User: Target, a bacterial ferredoxin: MRVTVDFDRCASSGTCVQLVPDVFEIRDDGYLYLLNEEPDDARWDDLQEAADSCPTEAISISDG
Starting design, an antibody Fv with HC first and LC second: VH: QVQLVESGGGLVKPGGSLRLSCVSSGFTFGDFAMSWVRQAPGGGLEWVANINGLGTLTYYVDSVKGRFTSSRDNTKNSLFLQLNSLRAEDTGIYYCTRLNNLFDNWGQGTLVTVSS VL: DVVLTQSPLSLPVILGQPASISCRSSQSLLNEYGETRLNWFQQRPGQSPRRLIYKVSNRDSGVPERFSGSGSGTDFTLEISRVEAEDVGIYYCMQQHEGPLTFGQGTKVEIK

The predicted pose of the binder on its target:
Amino acid sequence: MRVTVDFDRCASSGTCVQLVPDVFEIRDDGYLYLLNEEPDDARWDDLQEAADSCPTEAISISDG
Amino acid sequence: QVQLVESGGGLVKPGGSLRLSCVSSGFTFGDFAMSWVRQAPGGGLEWVANINGLGTLTYYVDSVKGRFTSSRDNTKNSLFLQLNSLRAEDTGIYYCTRLNNLFDNWGQGTLVTVSS
Amino acid sequence: DVVLTQSPLSLPVILGQPASISCRSSQSLLNEYGETRLNWFQQRPGQSPRRLIYKVSNRDSGVPERFSGSGSGTDFTLEISRVEAEDVGIYYCMQQHEGPLTFGQGTKVEIK
């Protein structure tokens, strides 16, 4: 699977980092970053929860 | 309508402490990172602190590290900045901000004066 | 830290004429994602700052079209195509390329 972050929509709530800390990171510039853009498909449910919890819909997941 | 209202500024001697507060309304406070920005006499702006929506990650400018602590209470829509070991160079207007590419919200500021 | 240097620091302007403010960064603000996170703020007398422009050239909602931003790398410009009386104030560039977030020194715009 492929994960993307829309920096223009980033609210930096921290929920996605809390849910999936090996994929997401908030840095000292205030933006959300991906540590892994192509996580294992086994991670689908965790990443879907992170995307669904994003208050500004900044996180997108696609099958590739 | 979004509002951010700062309070807690005042006159304090060097080495003293103050606790600044910012009460928010008009948006879901816990969803957003918030910042403190200060303005020195003479107009210079300095980003002081940033805290994520959950309150689990904070960043500070080097000049205040170890002396200032930002926190939040999302149940009270409130952002805080604890100012310790204050110095004359900390004098300024302190703004609470929600600043990201979607939103540009600032409070009116609260004045901190550090003087003997 | 990223240092932003504005010029001029004082800008007397004539109503109805164009005005231009320069901001130079101590390092390139182009990141590995192809974004340049250079913003412009206006502070009118007695008011809090207000963002005009984000990511070099994107006007915030409600910002008049007479304000435009341009530039790349280390050199950036804010332009006011026709200065109005309400444009008096101090203008700051600001970077979100890397923490800590930093501002330029400010440019004071006043009517001649």
Which part of the target does this antibody cover, and how?

Model: Ferredoxins are small iron-sulfur proteins that carry electrons. Nothing here comes from a binding experiment: structures and outcomes alike are computed. Numbering runs sequentially along each chain.

The modelled site joins a loop, target F7 to G14, to the strands around target I26 to L34, with acidic D28 and D29 between them. HC covers the loop. HC A33 and G53 make backbone hydrogen bonds to it, HC F32 rests on target A11, and HC Y59 reaches target I26, R27 and D28. LC covers the strands. LC Y33 lies against target F7 and Y33, LC R37 forms a salt bridge with target D29, and LC K55 forms one with target D8.

User: Trial 1 is HC N52->Y/LC G99->R. What happens to the starting design, our first parent?

Model: Predicted binding is greatly reduced, so the parent stays. HC N52, in CDR-H2, makes only light contact with target S12, S13, G14 and I26. LC G99, in CDR-L3, gives a backbone hydrogen bond to target D28. Both replacements are much larger, which may be hard to fit at such close quarters. The model settles on no reliable placement for either new side chain, so the contacts can't confirm this or divide the blame.

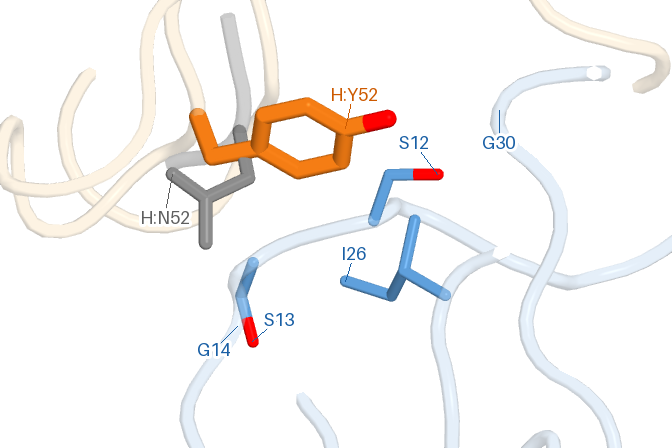
HC N52->Y beside target S12, S13, G14, I26 and G30, with the old side chain in gray, the new one in orange and the target's residues in blue. The close-ups each come from a single predicted structure, whose polar contacts are dashed; the text goes by what most predictions agree on, which may be fewer bonds.

User: Trial 2 is LC Y33->L. What does leucine do in CDR-L1?

Model: It is predicted to weaken binding by a large margin, and the parent is kept. LC Y33 packs against two aromatic residues, target F7 and Y33. Leucine is still greasy but has no ring and no hydroxyl, so the likely inference is that this aromatic patch prefers an aromatic partner. The variant's own pose is too uncertain to show which contacts survive.

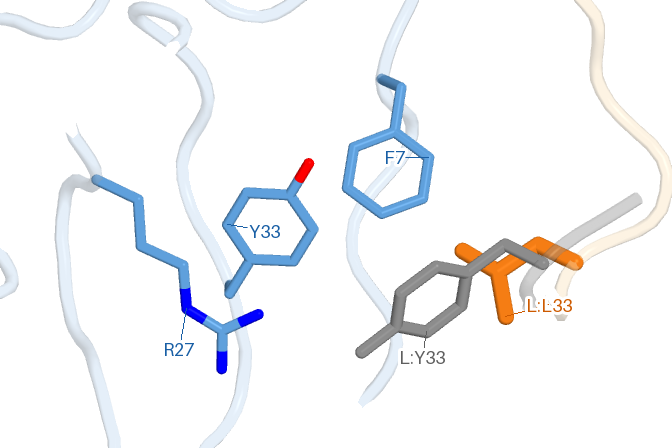
LC Y33->L near target F7, R27 and Y33, with the variant laid onto the earlier design's pose.

User: Trial 3 is LC R37->L, also in CDR-L1. How does it compare with the parent?

Model: The modelled interaction gets much weaker, and LC R37 remains. In the parent this arginine does three jobs: a salt bridge with target D29, packing on target Y31 and a hydrogen bond to target Y33. Leucine could at best keep the packing, since it has neither charge nor a polar group. That probably accounts for much of the loss, though no dependable pose of the variant is available to check it.

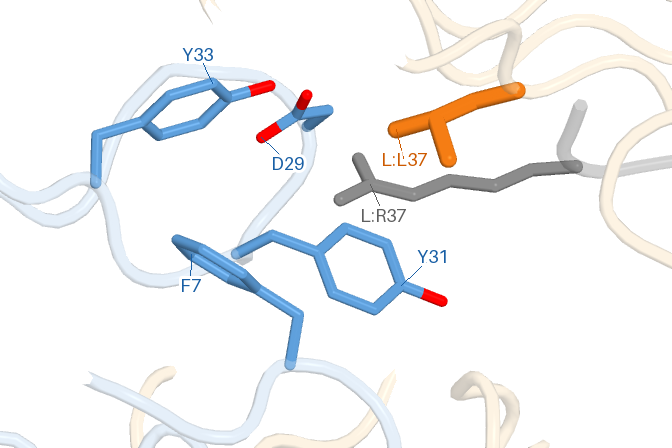
LC R37->L near target F7, D29, Y31 and Y33.

User: Trial 4 goes back to LC Y33, now as Y33->R. What is the result?

Model: Predicted affinity decreases sharply, and the parent is unchanged. Arginine is long and polar, quite unlike leucine, yet it shares leucine's lack of an aromatic ring. Both results therefore fit the idea that target F7 and Y33 want a ring opposite them. Again the replacement has no trustworthy modelled position, so this rests on what the tyrosine did before.

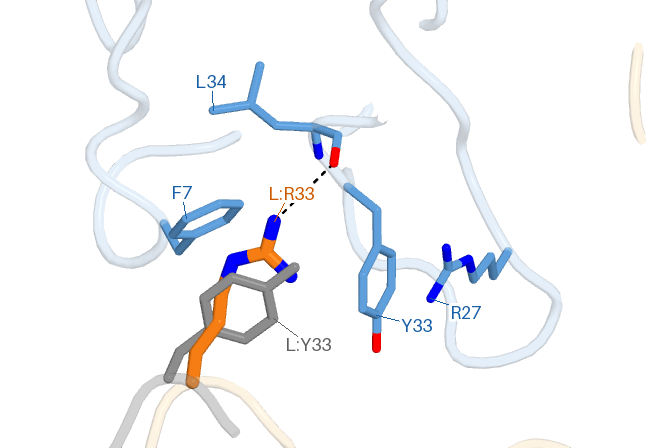
LC Y33->R near target F7, R27, Y33 and L34.

User: Trial 5 is HC N52->T, a single mutation in CDR-H2. Does it matter?

Model: Yes, predicted binding is improved, and HC T52 is carried into the new parent. HC N52 makes only light contacts, whereas HC T52 packs on target I26. Threonine is small and carries a methyl group, which plausibly suits that greasy neighbour better than asparagine's amide.

Other contacts shift too. HC N50 now hydrogen-bonds to the backbone of target D28, HC Y59 also packs on target I26, and LC Y33 hydrogen-bonds to the backbone of target L34. In exchange, HC F32 leaves target T56, HC L54 leaves target Q18 and HC L57 leaves target I26.

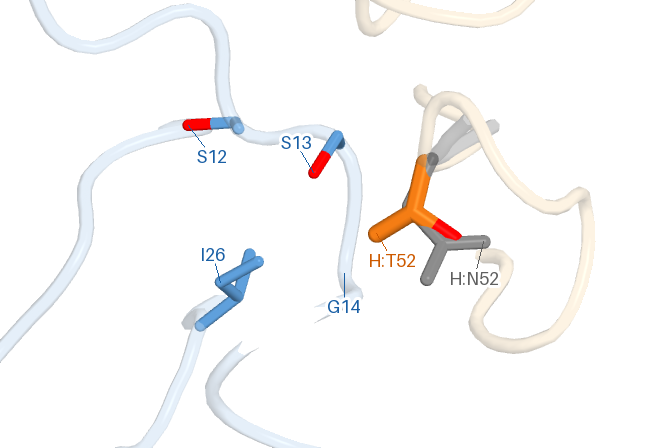
HC N52->T near target S12, S13, G14 and I26.

User: Trial 6 is LC H97->F/L101->P, both in CDR-L3. What comes of the pair?

Model: The pair is predicted to strengthen binding, and both mutations join the parent. Their direct contacts explain little. LC F97 grazes target D29 much as LC H97 did, without the light touch on target Y33, and LC P101 packs on target D29 just as LC L101 did.

The clearer changes lie elsewhere. LC E32 gains a salt bridge with target R27, HC T52 reaches target G14 and HC L57 reaches target V17, while the LC G99 backbone bond to target D28 disappears. Proline is stiffer than leucine and may steady the loop, but nothing here separates its effect from that of phenylalanine.

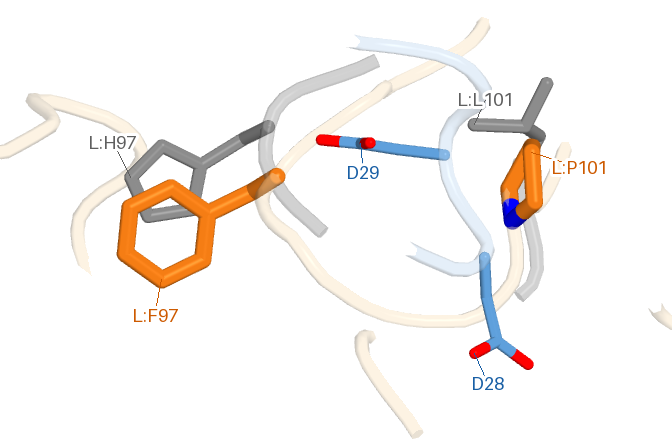
LC H97->F and L101->P near target D28 and D29.

User: Trial 7 is HC Y59->E, in CDR-H2. What does the acid do there?

Model: It costs a great deal: predicted affinity falls steeply, and HC Y59 stays. The tyrosine hydrogen-bonds to the backbone of target I26 and packs on target I26, R27 and D28. HC E59 keeps only the contact with target D28, where two negative charges now sit close together. That repulsion, added to the lost packing, is a reasonable explanation. HC T52 also loses target I26, and HC N101 loses its hydrogen bonds to target D8 and Y31, while a new contact between HC L99 and target G30 does not make up for it.

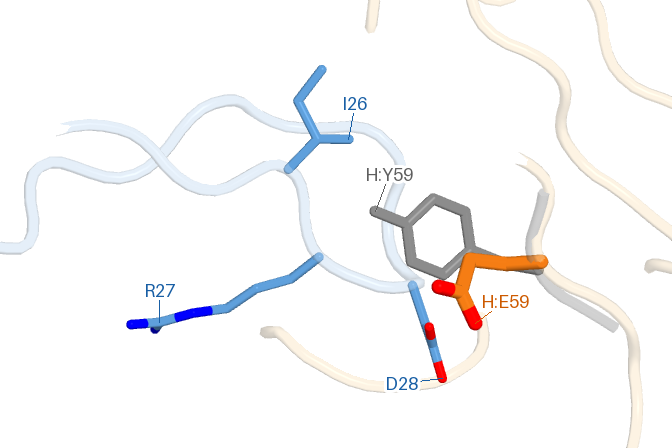
HC Y59->E near target I26, R27 and D28.

User: Trial 8 is HC T52->N/LC P101->Y. How does the parent respond?

Model: Badly, by prediction: the modelled interaction is much weaker, and neither mutation is kept. HC T52 packs on target G14 and I26, and LC P101 packs on target D29. Asparagine is more polar than threonine and may suit target I26 less well. How much the tyrosine contributes is unknown, because the two changes come together and neither new side chain is placed with confidence.

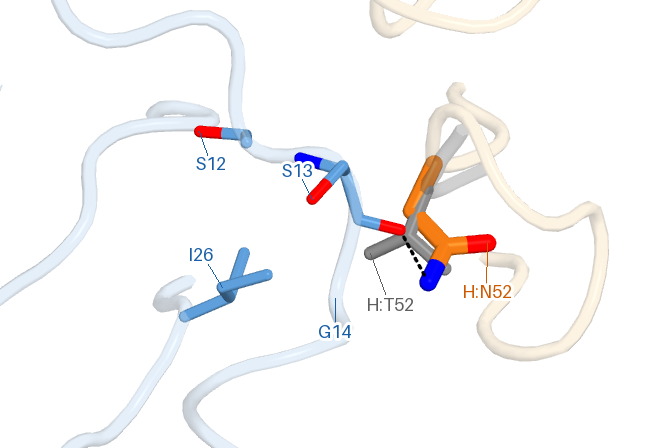
HC T52->N near target S12, S13, G14 and I26.

User: Trial 9 is LC R37->K, which keeps the positive charge. Is that enough?

Model: No, predicted binding is greatly reduced and the arginine stays. LC K37 still packs on target Y31, but the salt bridge with target D29 and the hydrogen bond to target Y33 are both gone. Arginine has a broader, more polar head than lysine, which may be why charge alone does not replace it. Nearby, LC E35 leaves target F7, and LC Q96 trades its hydrogen bond to the backbone of target D29 for one to target Y31.

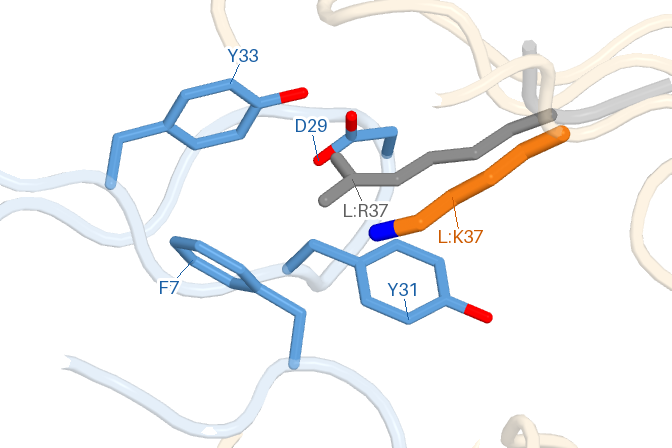
LC R37->K near target F7, D29, Y31 and Y33.

User: Trial 10 is HC F32->R/LC Y33->V, one mutation in each chain's first CDR. What is predicted?

Model: A large loss of affinity is predicted, so the parent keeps both aromatics. HC F32 packs on target A11. LC Y33 packs on target F7 and Y33 and hydrogen-bonds to the backbone of target L34. Valine, like leucine and arginine before it, offers no ring there. Arginine in place of HC F32 puts a charge beside a small greasy residue, which may also hurt, but the shares can't be separated and the variant's contacts are not resolved.

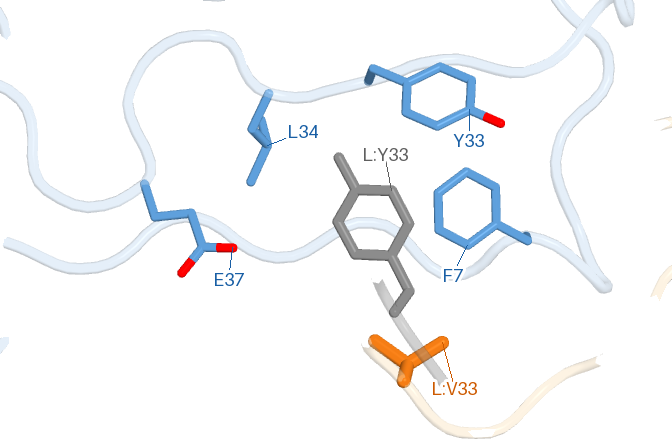
LC Y33->V near target F7, Y33, L34 and E37.

User: Trial 11 is LC F97->Y, which adds a hydroxyl in CDR-L3. What changes?

Model: Very little: predicted binding is essentially unchanged, and LC F97 is retained. Phenylalanine only grazes target D29, and tyrosine does the same. The added hydroxyl finds no new partner in the model, which fits a side chain at the margin of the interface.

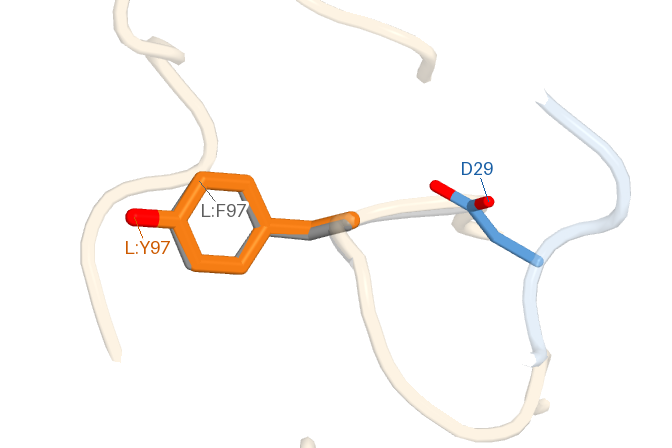
LC F97->Y near target D29.

User: Trial 12 is HC N101->I/LC P100->R, pairing CDR-H3 with CDR-L3. Where does that lead?

Model: To a much weaker predicted interaction, and the parent stands. HC N101 hydrogen-bonds to target D8 and Y31 and packs on target D8. HC I101 packs on both residues but can't hydrogen-bond through its greasy side chain, a likely part of the loss. LC P100 packs on target D28, while LC R100 hardly meets it despite the opposite charge. LC Q96 also swaps the backbone of target D29 for target Y31. The two mutations can't be weighed separately.

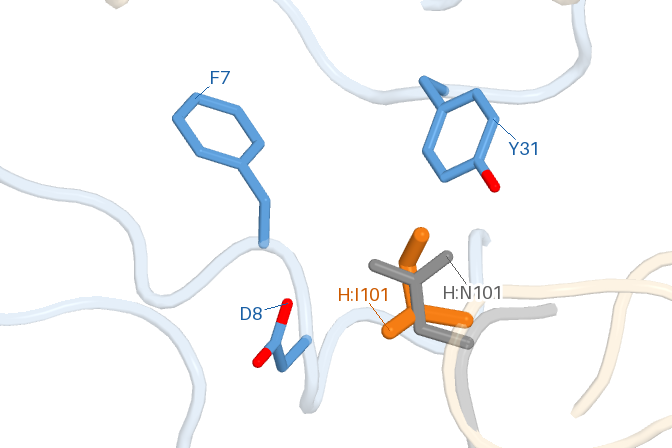
HC N101->I near target F7, D8 and Y31.

User: Trial 13 is HC T52->N/LC F97->H, restoring the starting residue at both positions. What is the effect?

Model: Predicted affinity decreases by a wide margin, so HC T52 and LC F97 stay. The threonine packs on target G14 and I26, while the phenylalanine has only its slight touch on target D29. Asparagine's greater polarity beside target I26 is again a possible cause. The size of the drop is not explained by contacts, since neither restored side chain has a reliable pose.

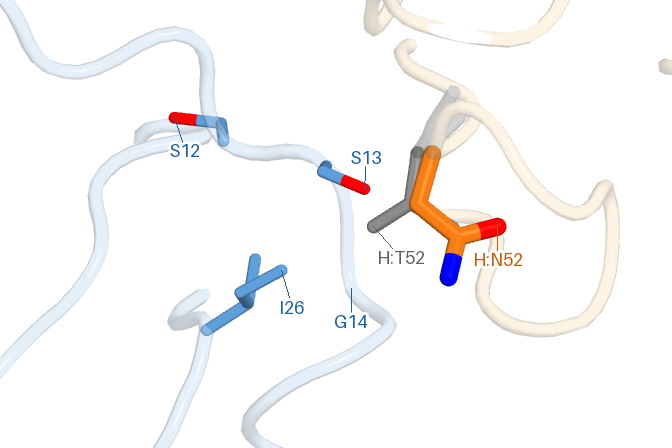
HC T52->N near target S12, S13, G14 and I26.

User: Trial 14 is HC T52->D/LC R37->Y. Can new contacts compensate for old ones here?

Model: Not according to the model, which predicts far weaker binding; the parent is kept. HC D52 holds target G14 but loses target I26, as might be expected of a charged group beside a greasy one. LC Y37 packs on target F7 and Y31 and hydrogen-bonds to target D8, yet gives up the salt bridge with target D29 and the hydrogen bond to target Y33.

HC N101 also loses its contacts with target D8 and Y31. New contacts from HC L57 to target I26, HC L99 to target G30 and HC N100 to the backbone of target C10 don't offset this. Which mutation does more harm is open.

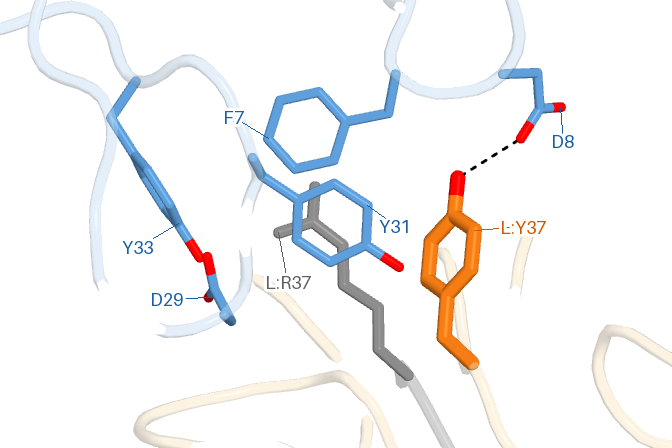
LC R37->Y near target F7, D8, D29, Y31 and Y33.

User: Trial 15 is LC R37->G/G99->V. What does the model say?

Model: It says binding is strongly weakened, and neither mutation is adopted. Glycine has no side chain to replace the salt bridge, packing and hydrogen bond of LC R37, which is probably a serious loss. LC G99 pairs backbone to backbone with target D29, and valine adds bulk there. With no settled pose for the variant, its effect on that pairing is unknown.

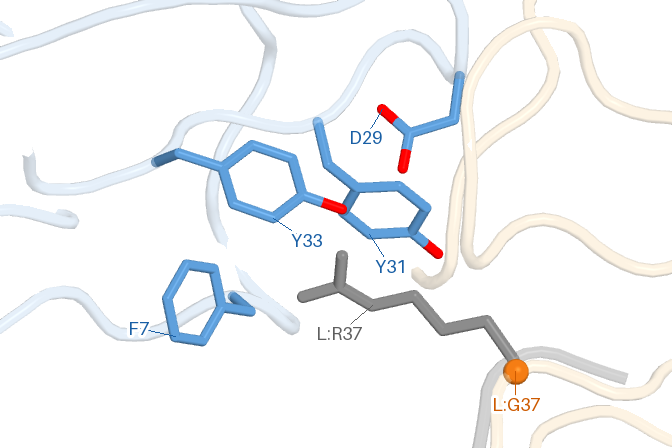
LC R37->G near target F7, D29, Y31 and Y33, with the variant laid onto the earlier design's pose.

User: Trial 16 is HC L99->W, in CDR-H3. What does the larger side chain do?

Model: It is predicted to strengthen binding, and HC W99 enters the parent. HC L99 has no lasting contact with the target. HC W99 packs on target A11, S12, G30 and Y31 and hydrogen-bonds to the backbone of target D29, so it touches both the loop and the strands. A large aromatic that can also hydrogen-bond plausibly suits this mixed surface.

HC N100 gains a hydrogen bond to the backbone of target C10. Two salt bridges vanish from the model, LC E32 with target R27 and LC R37 with target D29, yet the predicted balance is still favourable.

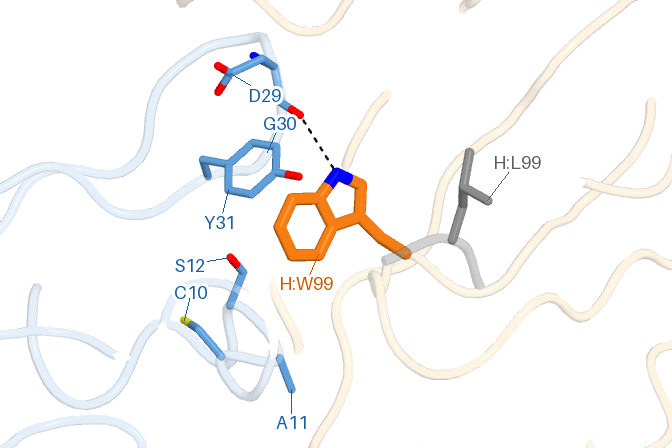
HC L99->W near target C10, A11, S12, D29, G30 and Y31.

User: Trial 17 is LC Q96->K, placing a positive charge near target D29. Does it pay off?

Model: It does not: predicted binding is reduced, though less drastically than in many earlier trials, and LC Q96 stays. Glutamine hydrogen-bonds to the backbone of target D29 and packs on target Y31. Lysine packs on both residues but loses that hydrogen bond and forms no salt bridge in the model, so the added charge seems not to repay the loss. HC W99 also comes away from target A11, S12 and Y31, although LC E32 regains its salt bridge with target R27.

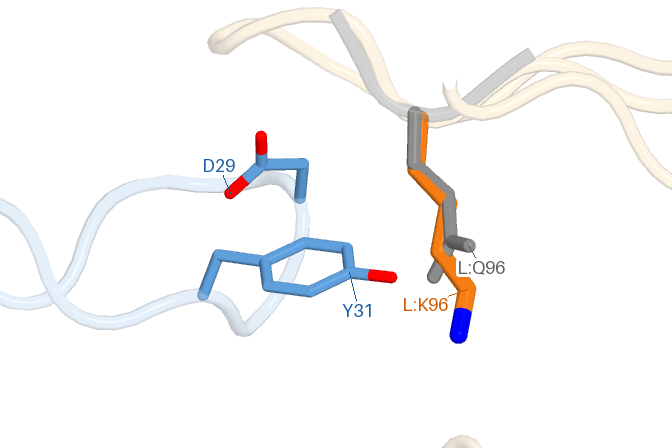
LC Q96->K near target D29 and Y31.

User: Trial 18 is HC N50->Y, in CDR-H2. How does it fare against the parent with HC W99?

Model: The modelled interaction gets plainly weaker, and HC N50 is kept. Asparagine hydrogen-bonds to the backbone of target D28. Tyrosine loses that but gains hydrogen bonds to target S12 and the backbone of target G30, plus packing on target I26 and G30.

Its own contacts look richer, so the cost probably lies around it, where a bulkier residue may disturb its neighbours. HC T52 leaves target G14, HC L57 leaves target V17 and HC W99 leaves target A11. HC F32 reaching target T56 and LC E32 regaining target R27 don't compensate.

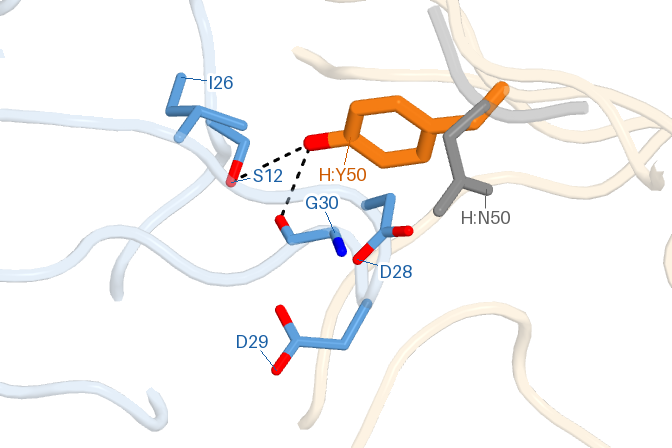
HC N50->Y near target S12, I26, D28, D29 and G30.

User: Which design comes out best overall, and what does it carry?

Model: The best is the parent from trial 16, with HC N52->T/HC L99->W/LC H97->F/LC L101->P. Its predicted binding is far stronger than that of the starting design, and its interface is modelled with confidence.
Best design, HC first and LC second: VH: QVQLVESGGGLVKPGGSLRLSCVSSGFTFGDFAMSWVRQAPGGGLEWVANITGLGTLTYYVDSVKGRFTSSRDNTKNSLFLQLNSLRAEDTGIYYCTRWNNLFDNWGQGTLVTVSS VL: DVVLTQSPLSLPVILGQPASISCRSSQSLLNEYGETRLNWFQQRPGQSPRRLIYKVSNRDSGVPERFSGSGSGTDFTLEISRVEAEDVGIYYCMQQFEGPPTFGQGTKVEIK

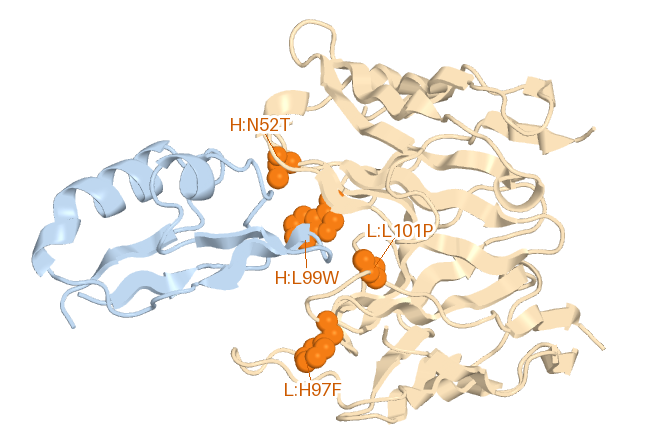
The whole final complex, with the target in pale blue, the binder in pale orange and the side chains that differ from the start as orange spheres.

User: So what does this target want from a binder?

Model: On the target's loop, the predictions favor close backbone pairing from HC A33 and G53, with a small, partly greasy side chain at HC 52. Threonine beats asparagine there on its own; asparagine and aspartate also do badly later, but always alongside another mutation. Between loop and strands, they favor a large aromatic at HC 99, tyrosine rather than an acid at HC 59, and the compact, polar asparagine at HC 50.

On the strands, LC 33 should be aromatic: leucine and arginine each fail alone, and valine fails in a pair. LC 37 should be arginine, since neither leucine nor lysine replaces it. Its salt bridge with target D29 is absent from the best model, so its packing on target Y31 and hydrogen bond to target Y33 may matter as much as its charge. LC 96 favors glutamine's neutral hydrogen bond over lysine's charge.

Other advice is less certain. HC N101 appears useful for its hydrogen bonds to target D8 and Y31, but it is tested only together with LC P100. LC F97 and P101 help as a pair, and position 97 accepts tyrosine equally well. LC K55, which pairs with target D8, and LC E98, which pairs with target R27, look worth keeping, though neither is tested.

What the predictions advise against is acid facing target D28, loss of the ring at LC 33, and trading a well-placed hydrogen bond for bulk or charge. A new side chain can make good contacts of its own and still lower predicted affinity if its neighbours lose theirs.